Engineer: The target is a response regulatory domain-containing protein from Hyphomicrobiales, possibly just one domain of it.
Target sequence: MPRILVVDDEPLISMMVEDWLTELGCEVVGPVRSVADGIEFATAAALDGAILDIRLGDGDSYPLARALLSRGIPFAFATGQGDGGLEADFENQLILMKPFDFASVQDVVGKLLASQVTP
Starting binder, a 72-residue minibinder: SEEAEAIAELMEEAARGLLSSEEIREKVEFVKNKFGISDEAADAFERFLKFLRFSGYISPRLRDRVIRYLQQ

Backbone model:
């Protein structure tokens, strides 16, 4: 069962994403709402992937993204209009565009897990 | 319950794309005031419904979880 970290500070959106990942046969790690609550998971938890909202209230999720990159864990950013562009270091990451639906999450998860599995 | 049914119907209408953003705001305000939902929970629900109308999908499990969240 793939283990996916979810970081999003919107409680009902986070709940929706968790429900969809469970329907896709994933185990949700978290969900958590902040860099502070997510950093231990990003640094040390057993993960097969992650979905990171870029904006987390007063900050951004780049510290989590950097931790995941250092561990070789694939992840996607959830981003929307008004969040601005990605930092240059992350411009090649998978993007889950807001507003997203079940099919978009399914597609992103499939791509995350394919990058982990040797073709 | 009457509250749970009203919340569920609103989510189904939103998921089907039947409600404008203004209608969502109005209906959430009505449900908030009628059933005593906190301002914070109602604001989260409004944002969720506006998102849900673009997603086009809500499972019965998620619907029930959202109802429980709002009834706290």
């Amino acid at each position: 069962m793939p283990r996916i970290l979810v970081v999003d500070d919107e409680p009902l959106i986070s709940m929706m994403v968790e429900d969809w990942l469970t329907e896709l046969g994933c185990e949700v790690v978290g969900p958590v709402r902040s860099v502070a609550d997510g950093i231990e998971f990003a640094t040390a938890a057993a993960l097969d992937g992650a979905i990171l909202d870029i904006r987390l209230g007063d900050g951004d999720s780049y510290p989590l993204a950097r931790a995941l990159l250092s561990r070789g864990i694939p992840f996607a950013f959830a981003t929307g209009q008004g969040d601005g562009g990605l930092e240059a270091d992350f411009e090649n990451q998978l993007i889950l565009m807001k507003p997203f639906d079940f099919a978009s999450v399914q597609d992103v998860v499939g791509k995350l897990l394919a990058s982990q599995v040797t073709p | 319950s009457e509250e749970a049914e009203a919340i569920a119907e609103l989510m189904e209408e939103a998921a089907r794309g039947l409600l404008s953003s203004e209608e969502i705001r109005e209906k959430v305000e009505f449900v908030k005031n009628k059933f005593g939902i906190s301002d914070e929970a109602a604001d989260a629900f409004e944002r969720f419904l506006k998102f849900l109308r673009f997603s086009g999908y809500i499972s019965p499990r998620l619907r029930d979880r959202v109802i429980r969240y709002l009834q706290q």
What is the site like?

Analyst: It is a helical face plus neighbouring loops, with the target's nonpolar Pro11, Leu12, Ile13, Met15, Met16, Pro99 and Phe100 bordered by acidic Glu10, Glu18 and Asp19. All structures and binding effects here are computed, not measured.

Engineer: Binder Phe51, in helix 3, touches target Ile13, Met16, Lys98, Pro99 and Phe100. Which way, if any, does Phe51→Asn move binding?

Analyst: Predicted binding stays put. Asn51 still meets target Ile13, Met16 and Pro99, and hydrogen-bonds to the Phe100 backbone, which may offset losing the ring. The starting design remains the incumbent, our best so far.

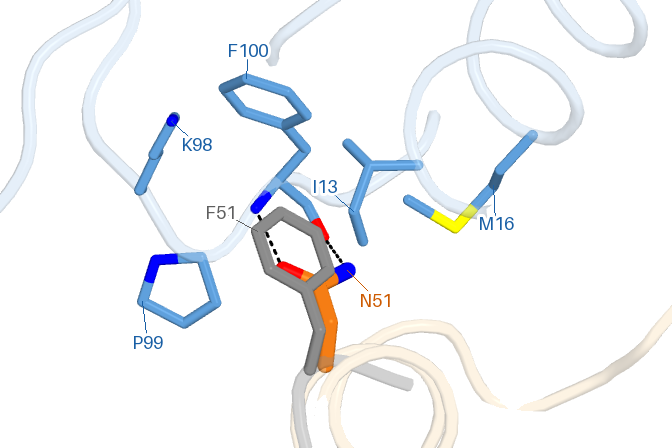
Phe51→Asn beside target Ile13, Met16 and Phe100, with the old side chain gray, the new one orange and target residues blue. These views use one predicted model apiece and draw its polar contacts as dashes; the text follows the consensus of the predictions, so the two can differ.

Engineer: Binder Tyr69, in helix 4, rests on target Pro11, Leu12 and Met15. How would a Tyr69→Phe mutant fare?

Analyst: Likely on par with the incumbent, which stays. Phe69 reaches the same residues, so the hydroxyl appears dispensable.

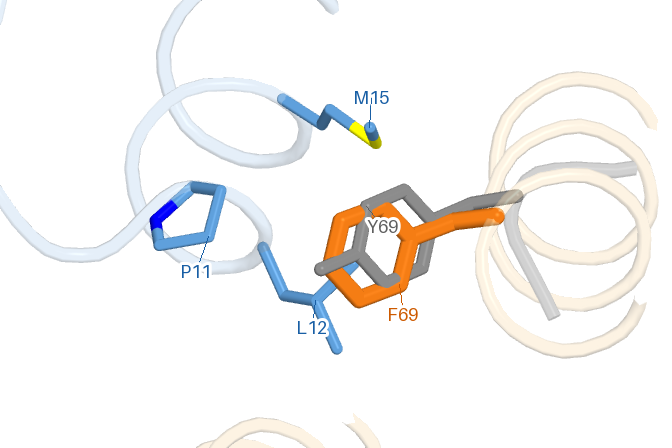
Tyr69→Phe with target Pro11, Leu12 and Met15.

Engineer: Explain what Phe51→Leu/Tyr69→Ile does at those same two patches.

Analyst: It impairs predicted binding. Leu51 loses target Lys98 and Phe100, and Ile69 loses Pro11, although binder Phe48 gains target Ile13. Smaller aliphatic side chains may cover too little surface, but either mutation could be responsible.

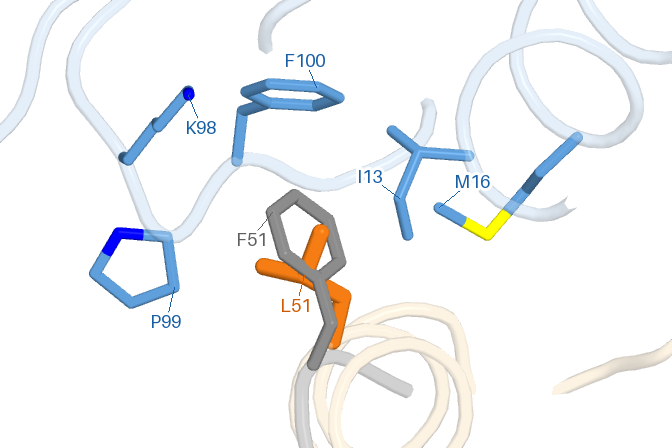
Phe51→Leu with target Ile13, Met16, Lys98, Pro99 and Phe100.

Engineer: Binder Ser59, in a loop, hydrogen-bonds to target Asp19. Where does Phe51→Arg/Ser59→Met rank?

Analyst: Below the incumbent in the predictions. Arg51 touches only target Ile13 and Lys98, bringing positive charges together. Met59 trades the hydrogen bond for packing against target Asp19, Trp20 and Glu23. Either cost might outweigh a new salt bridge from binder Arg65 to target Asp19.

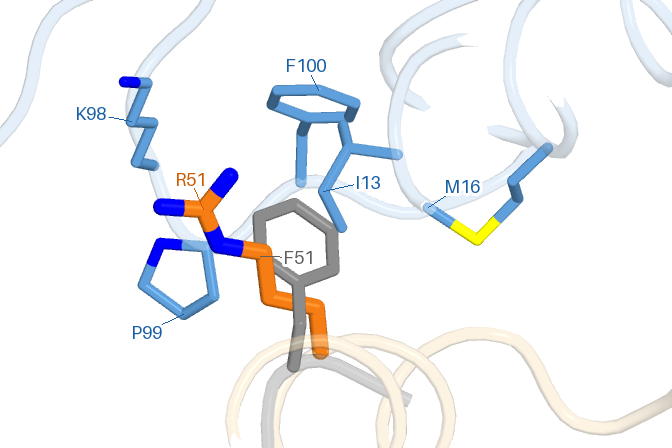
Phe51→Arg with target Ile13, Lys98 and their neighbours.

Engineer: Binder Ala44, in helix 3, only grazes target Pro11 and Leu12. In what direction does Ala44→Phe shift binding?

Analyst: Upward, as modelled, and this mutant becomes the incumbent. Phe44 lies against target Glu10 and Pro11, while binder Phe54 gains target Phe100. The ring probably covers surface that a methyl group cannot reach, and proline is a good partner for an aromatic face.

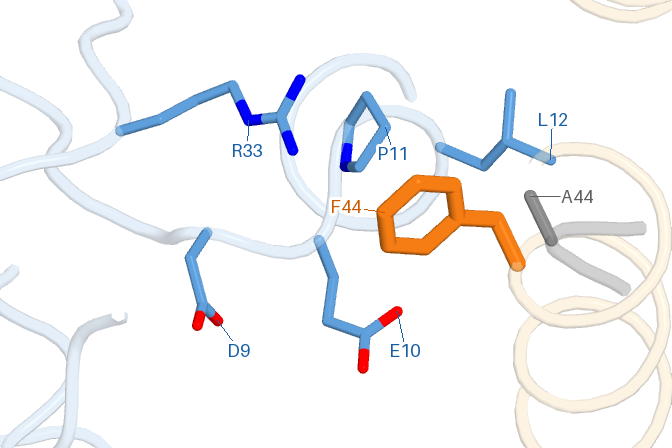
Ala44→Phe with target Glu10, Pro11 and Leu12.

Engineer: Binder Leu62, in helix 4, contacts target Met15, Met16 and Asp19, the partner of binder Ser59. How would Ser59→Asp/Leu62→Ser fare?

Analyst: Likely far worse than the incumbent. No reliable bound arrangement emerges, so new contacts are unknown. Asp59 could repel target Asp19, and Ser62 would offer the methionines little nonpolar surface.

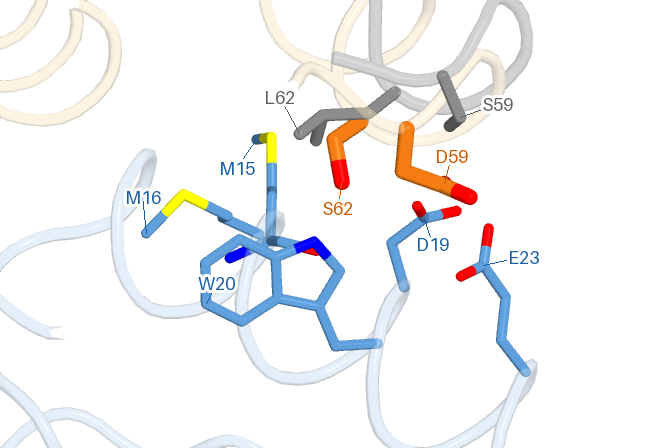
Ser59→Asp/Leu62→Ser laid onto the earlier design's pose, near target Met15, Met16 and Asp19.

Engineer: Binder Phe48, in helix 3, sits against target Leu12 and Met16. What does Phe48→Met do?

Analyst: It weakens predicted binding. Met48 keeps both partners and binder Leu52 gains target Met16, but binder Phe54 and Ser55 lose target Phe100 and Asp101, respectively. Perhaps the rigid ring seats the helix better than a flexible chain.

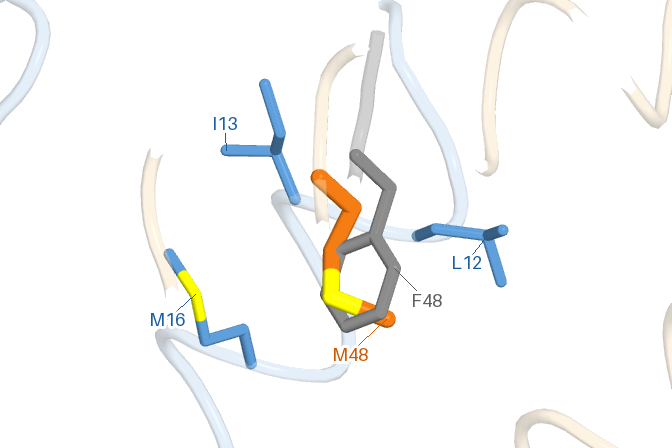
Phe48→Met with target Leu12, Ile13 and Met16.

Engineer: Nearby, binder Phe45 also presses on target Leu12. How should Phe45→Met be ranked?

Analyst: Far below the incumbent, by prediction. Met45 scarcely reaches target Leu12. The ring may both enclose that leucine and support the binder's own core.

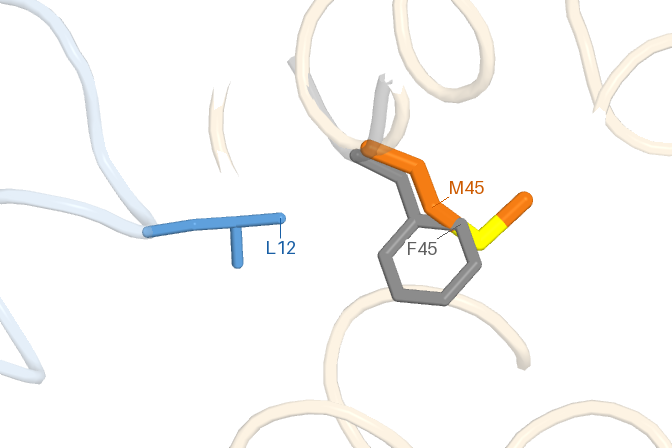
Phe45→Met with target Leu12.

Engineer: Binder Phe44 covers target Glu10 and Pro11, and Phe51 spans target Ile13, Met16 and the Lys98 to Phe100 stretch. Which way does Phe44→Tyr/Phe51→Ile move binding?

Analyst: Downward, in the model. Tyr44 adds target Leu12, but Ile51 gives up Lys98 and Phe100, and binder Phe54 and Ser55 again lose target Phe100 and Asp101. Weaker packing along that loop is a plausible cause, though neither mutation is isolated.

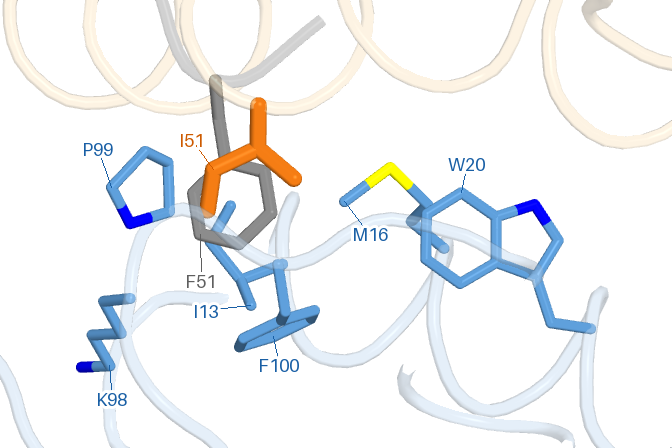
Phe51→Ile with target Ile13, Met16, Pro99 and Phe100.

Engineer: With Phe44 in place, binder Tyr69 still meets target Pro11, Leu12 and Met15. How would Tyr69→Phe fare now?

Analyst: Likely on par again, so Tyr69 stays. The contacts are unchanged, suggesting the ring does the work.

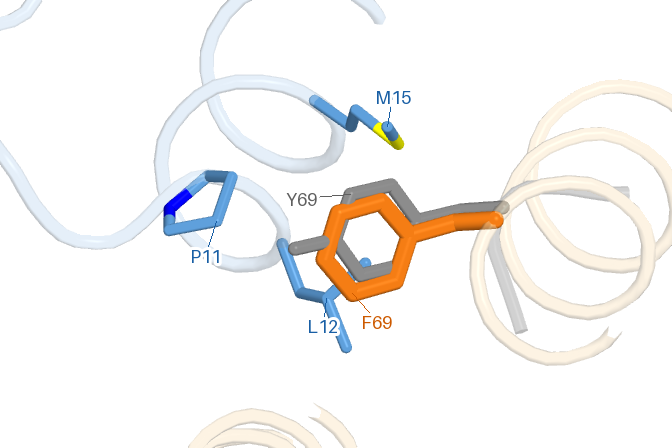
Tyr69→Phe beside target Pro11, Leu12 and Met15.

Engineer: Binder Ser55, in helix 3, touches target Trp20 and Asp101, while Phe51 keeps its original partners. Explain what Phe51→Asn/Ser55→Ala does.

Analyst: It enhances predicted binding, and both mutations join the incumbent. Asn51 hydrogen-bonds to the target's Phe100 backbone while touching Ile13, Met16 and Pro99. Ala55 keeps serine's partners, and alanine generally stabilises helices. Asn51 alone was neutral, but that preceded Phe44, so the credit stays with the pair.

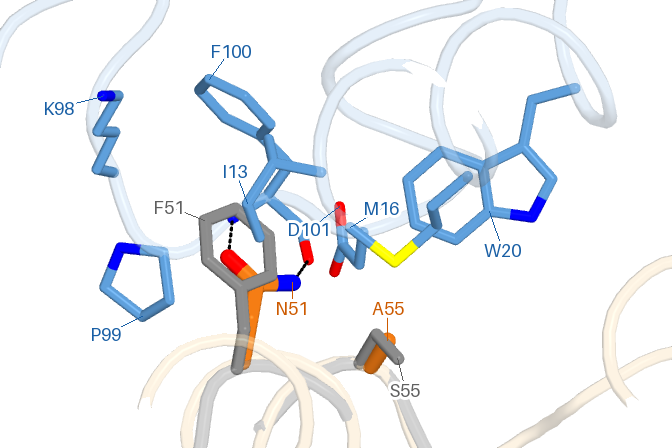
Phe51→Asn/Ser55→Ala with target Met16, Trp20, Phe100 and Asp101.

Engineer: In helix 4, binder Arg61 forms a salt bridge with target Asp19, and Tyr69 covers target Pro11, Leu12 and Met15. Where does Arg61→Asn/Tyr69→Leu rank?

Analyst: Far below the incumbent, with no trustworthy predicted complex. Removing a charge pair and a ring together may loosen this helix's hold, but their shares cannot be separated.

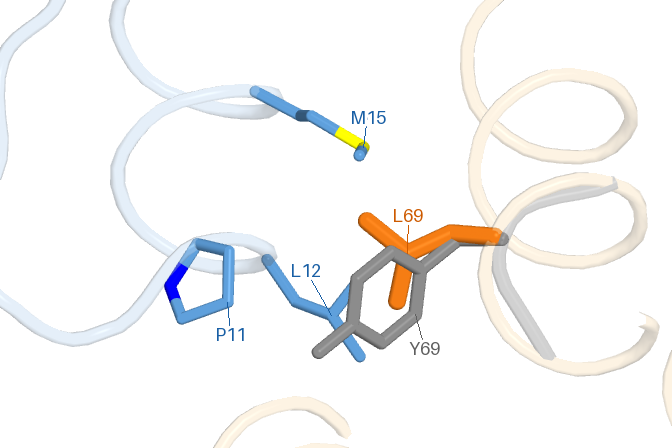
Tyr69→Leu laid onto the earlier design's pose, near target Pro11, Leu12 and Met15.

Engineer: In helix 3, binder Glu40 has no persistent target partner, while Phe54 touches target Pro99, Phe100 and Asp101. In what direction does Glu40→Gln/Phe54→Leu take binding?

Analyst: Downward, as computed. Gln40 likewise finds no lasting partner, and Leu54 retains only target Pro99. Reduced loop coverage seems the likelier cause, though an indirect effect of Gln40 remains possible.

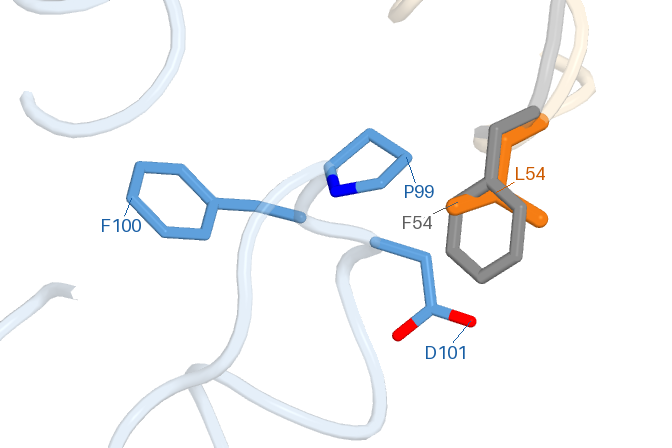
Phe54→Leu with target Pro99, Phe100 and Asp101.

Engineer: Binder Phe44 and Tyr69 share target Pro11, with Phe44 also on Glu10 and Tyr69 on Leu12 and Met15. How would Phe44→His/Tyr69→Trp fare?

Analyst: Likely worse than the incumbent. His44 keeps target Pro11 and hydrogen-bonds to Glu10, and Trp69 keeps tyrosine's partners. Yet binder Phe54 loses target Phe100, and both it and Ala55 lose Asp101. The altered rings may shift the binder away from that loop.

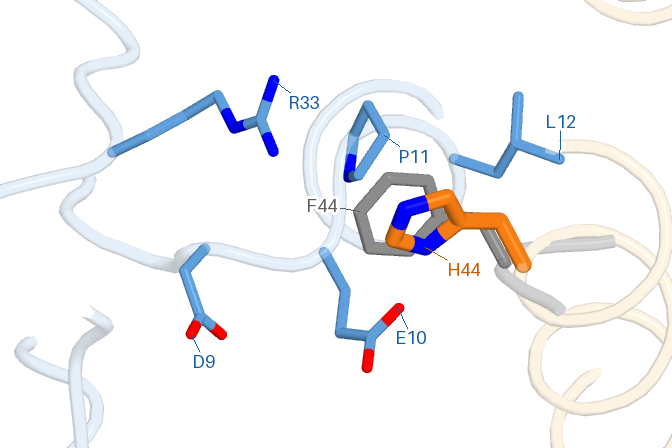
Phe44→His with target Glu10, Pro11 and Leu12.

Engineer: What does Tyr69→Ala alone do, given that tyrosine's contact with target Pro11, Leu12 and Met15?

Analyst: It severely impairs predicted binding. Ala69 reaches only target Met15, and although binder Phe44 picks up Leu12, that apparently cannot compensate. Since phenylalanine is tolerated here, the lost ring is the probable cause.

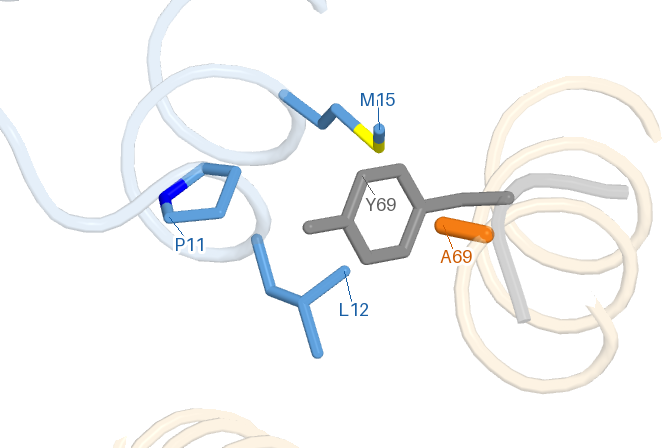
Tyr69→Ala with target Pro11, Leu12 and Met15.

Engineer: Binder Phe48 contacts target Leu12 and Met16, and Leu62 contacts target Met15, Met16 and Asp19. How does Phe48→Asn/Leu62→Thr rank?

Analyst: Far below the incumbent, and the prediction settles on no dependable binding position. Both replacements are smaller and more polar, which presumably suits this greasy centre poorly.

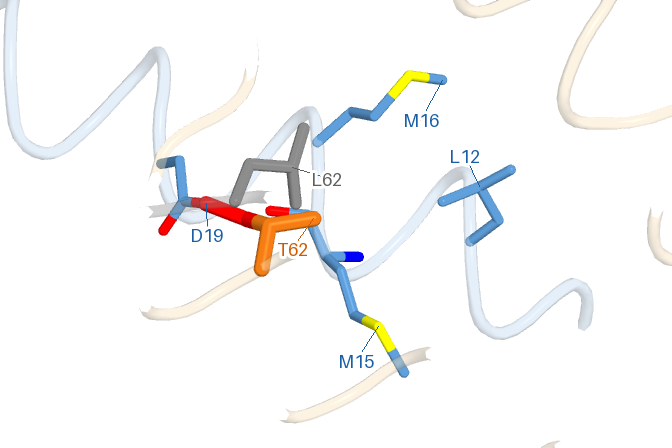
Leu62→Thr with target Leu12, Met15, Met16 and Asp19.

Engineer: Binder Arg65, in helix 4, lies along target Met15 and forms a salt bridge with Glu18, while Phe44 covers target Glu10 and Pro11. Which way does Phe44→His/Arg65→Tyr move binding?

Analyst: Downward, in the model. His44 touches only target Pro11. Tyr65 meets target Leu12 and Met15 without the salt bridge, and binder Tyr69 loses Met15. Both His44 mutants decline, which casts suspicion on histidine, but each carries another mutation.

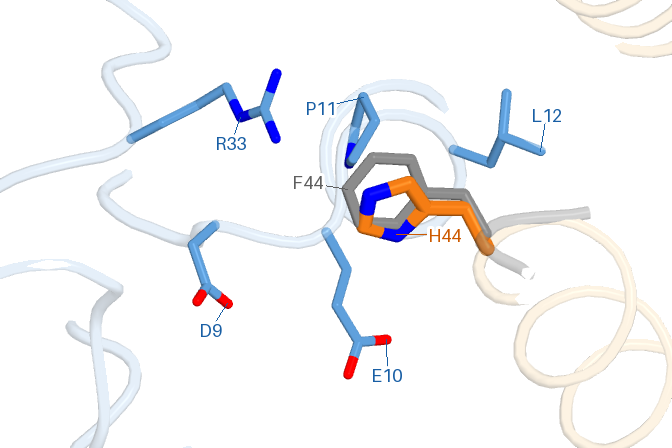
Phe44→His beside target Glu10 and Pro11.

Engineer: Binder Arg61 still pairs with target Asp19. How would Arg61→His fare?

Analyst: Likely on par with the incumbent, so Arg61 stays. His61 only brushes target Asp19, suggesting this salt bridge adds little, perhaps because water competes for both charges.

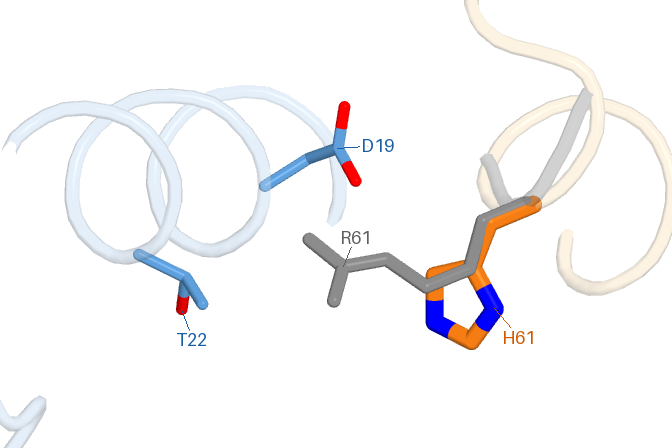
Arg61→His with target Asp19 and Thr22.

Engineer: Which design is best overall?

Analyst: The one carrying Ala44→Phe/Phe51→Asn/Ser55→Ala. It has a confidently modelled interface and is predicted to bind far better than the start.
Final sequence: SEEAEAIAELMEEAARGLLSSEEIREKVEFVKNKFGISDEAADFFERFLKNLRFAGYISPRLRDRVIRYLQQ

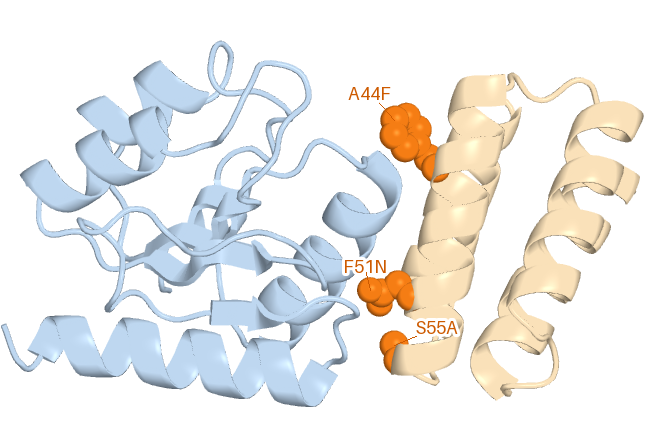
The whole final complex, with the target pale blue, the binder pale orange and side chains that differ from the start as orange spheres.

Engineer: What does this target want from a binder?

Analyst: The predictions favor aromatic cover over the target's Pro11, Leu12, Met15 and Met16: phenylalanine at binder positions 44, 45 and 48, and tyrosine or phenylalanine at 69. Along the target's Pro99 to Asp101 loop, they favor binder Asn51, with its backbone hydrogen bond, together with a small Ala55.

Evidence from paired mutations, which is less certain, supports keeping binder Phe54 on that loop, nonpolar Leu62 against the target's methionines, and Ser59 and Arg65 facing its acidic rim. Binder position 61 tolerates arginine or histidine.

The clearest things to avoid are methionine at binder positions 45 or 48 and alanine at 69. More tentatively, avoid small polar residues at 48 or 62, and like charges beside target Lys98 or Asp19.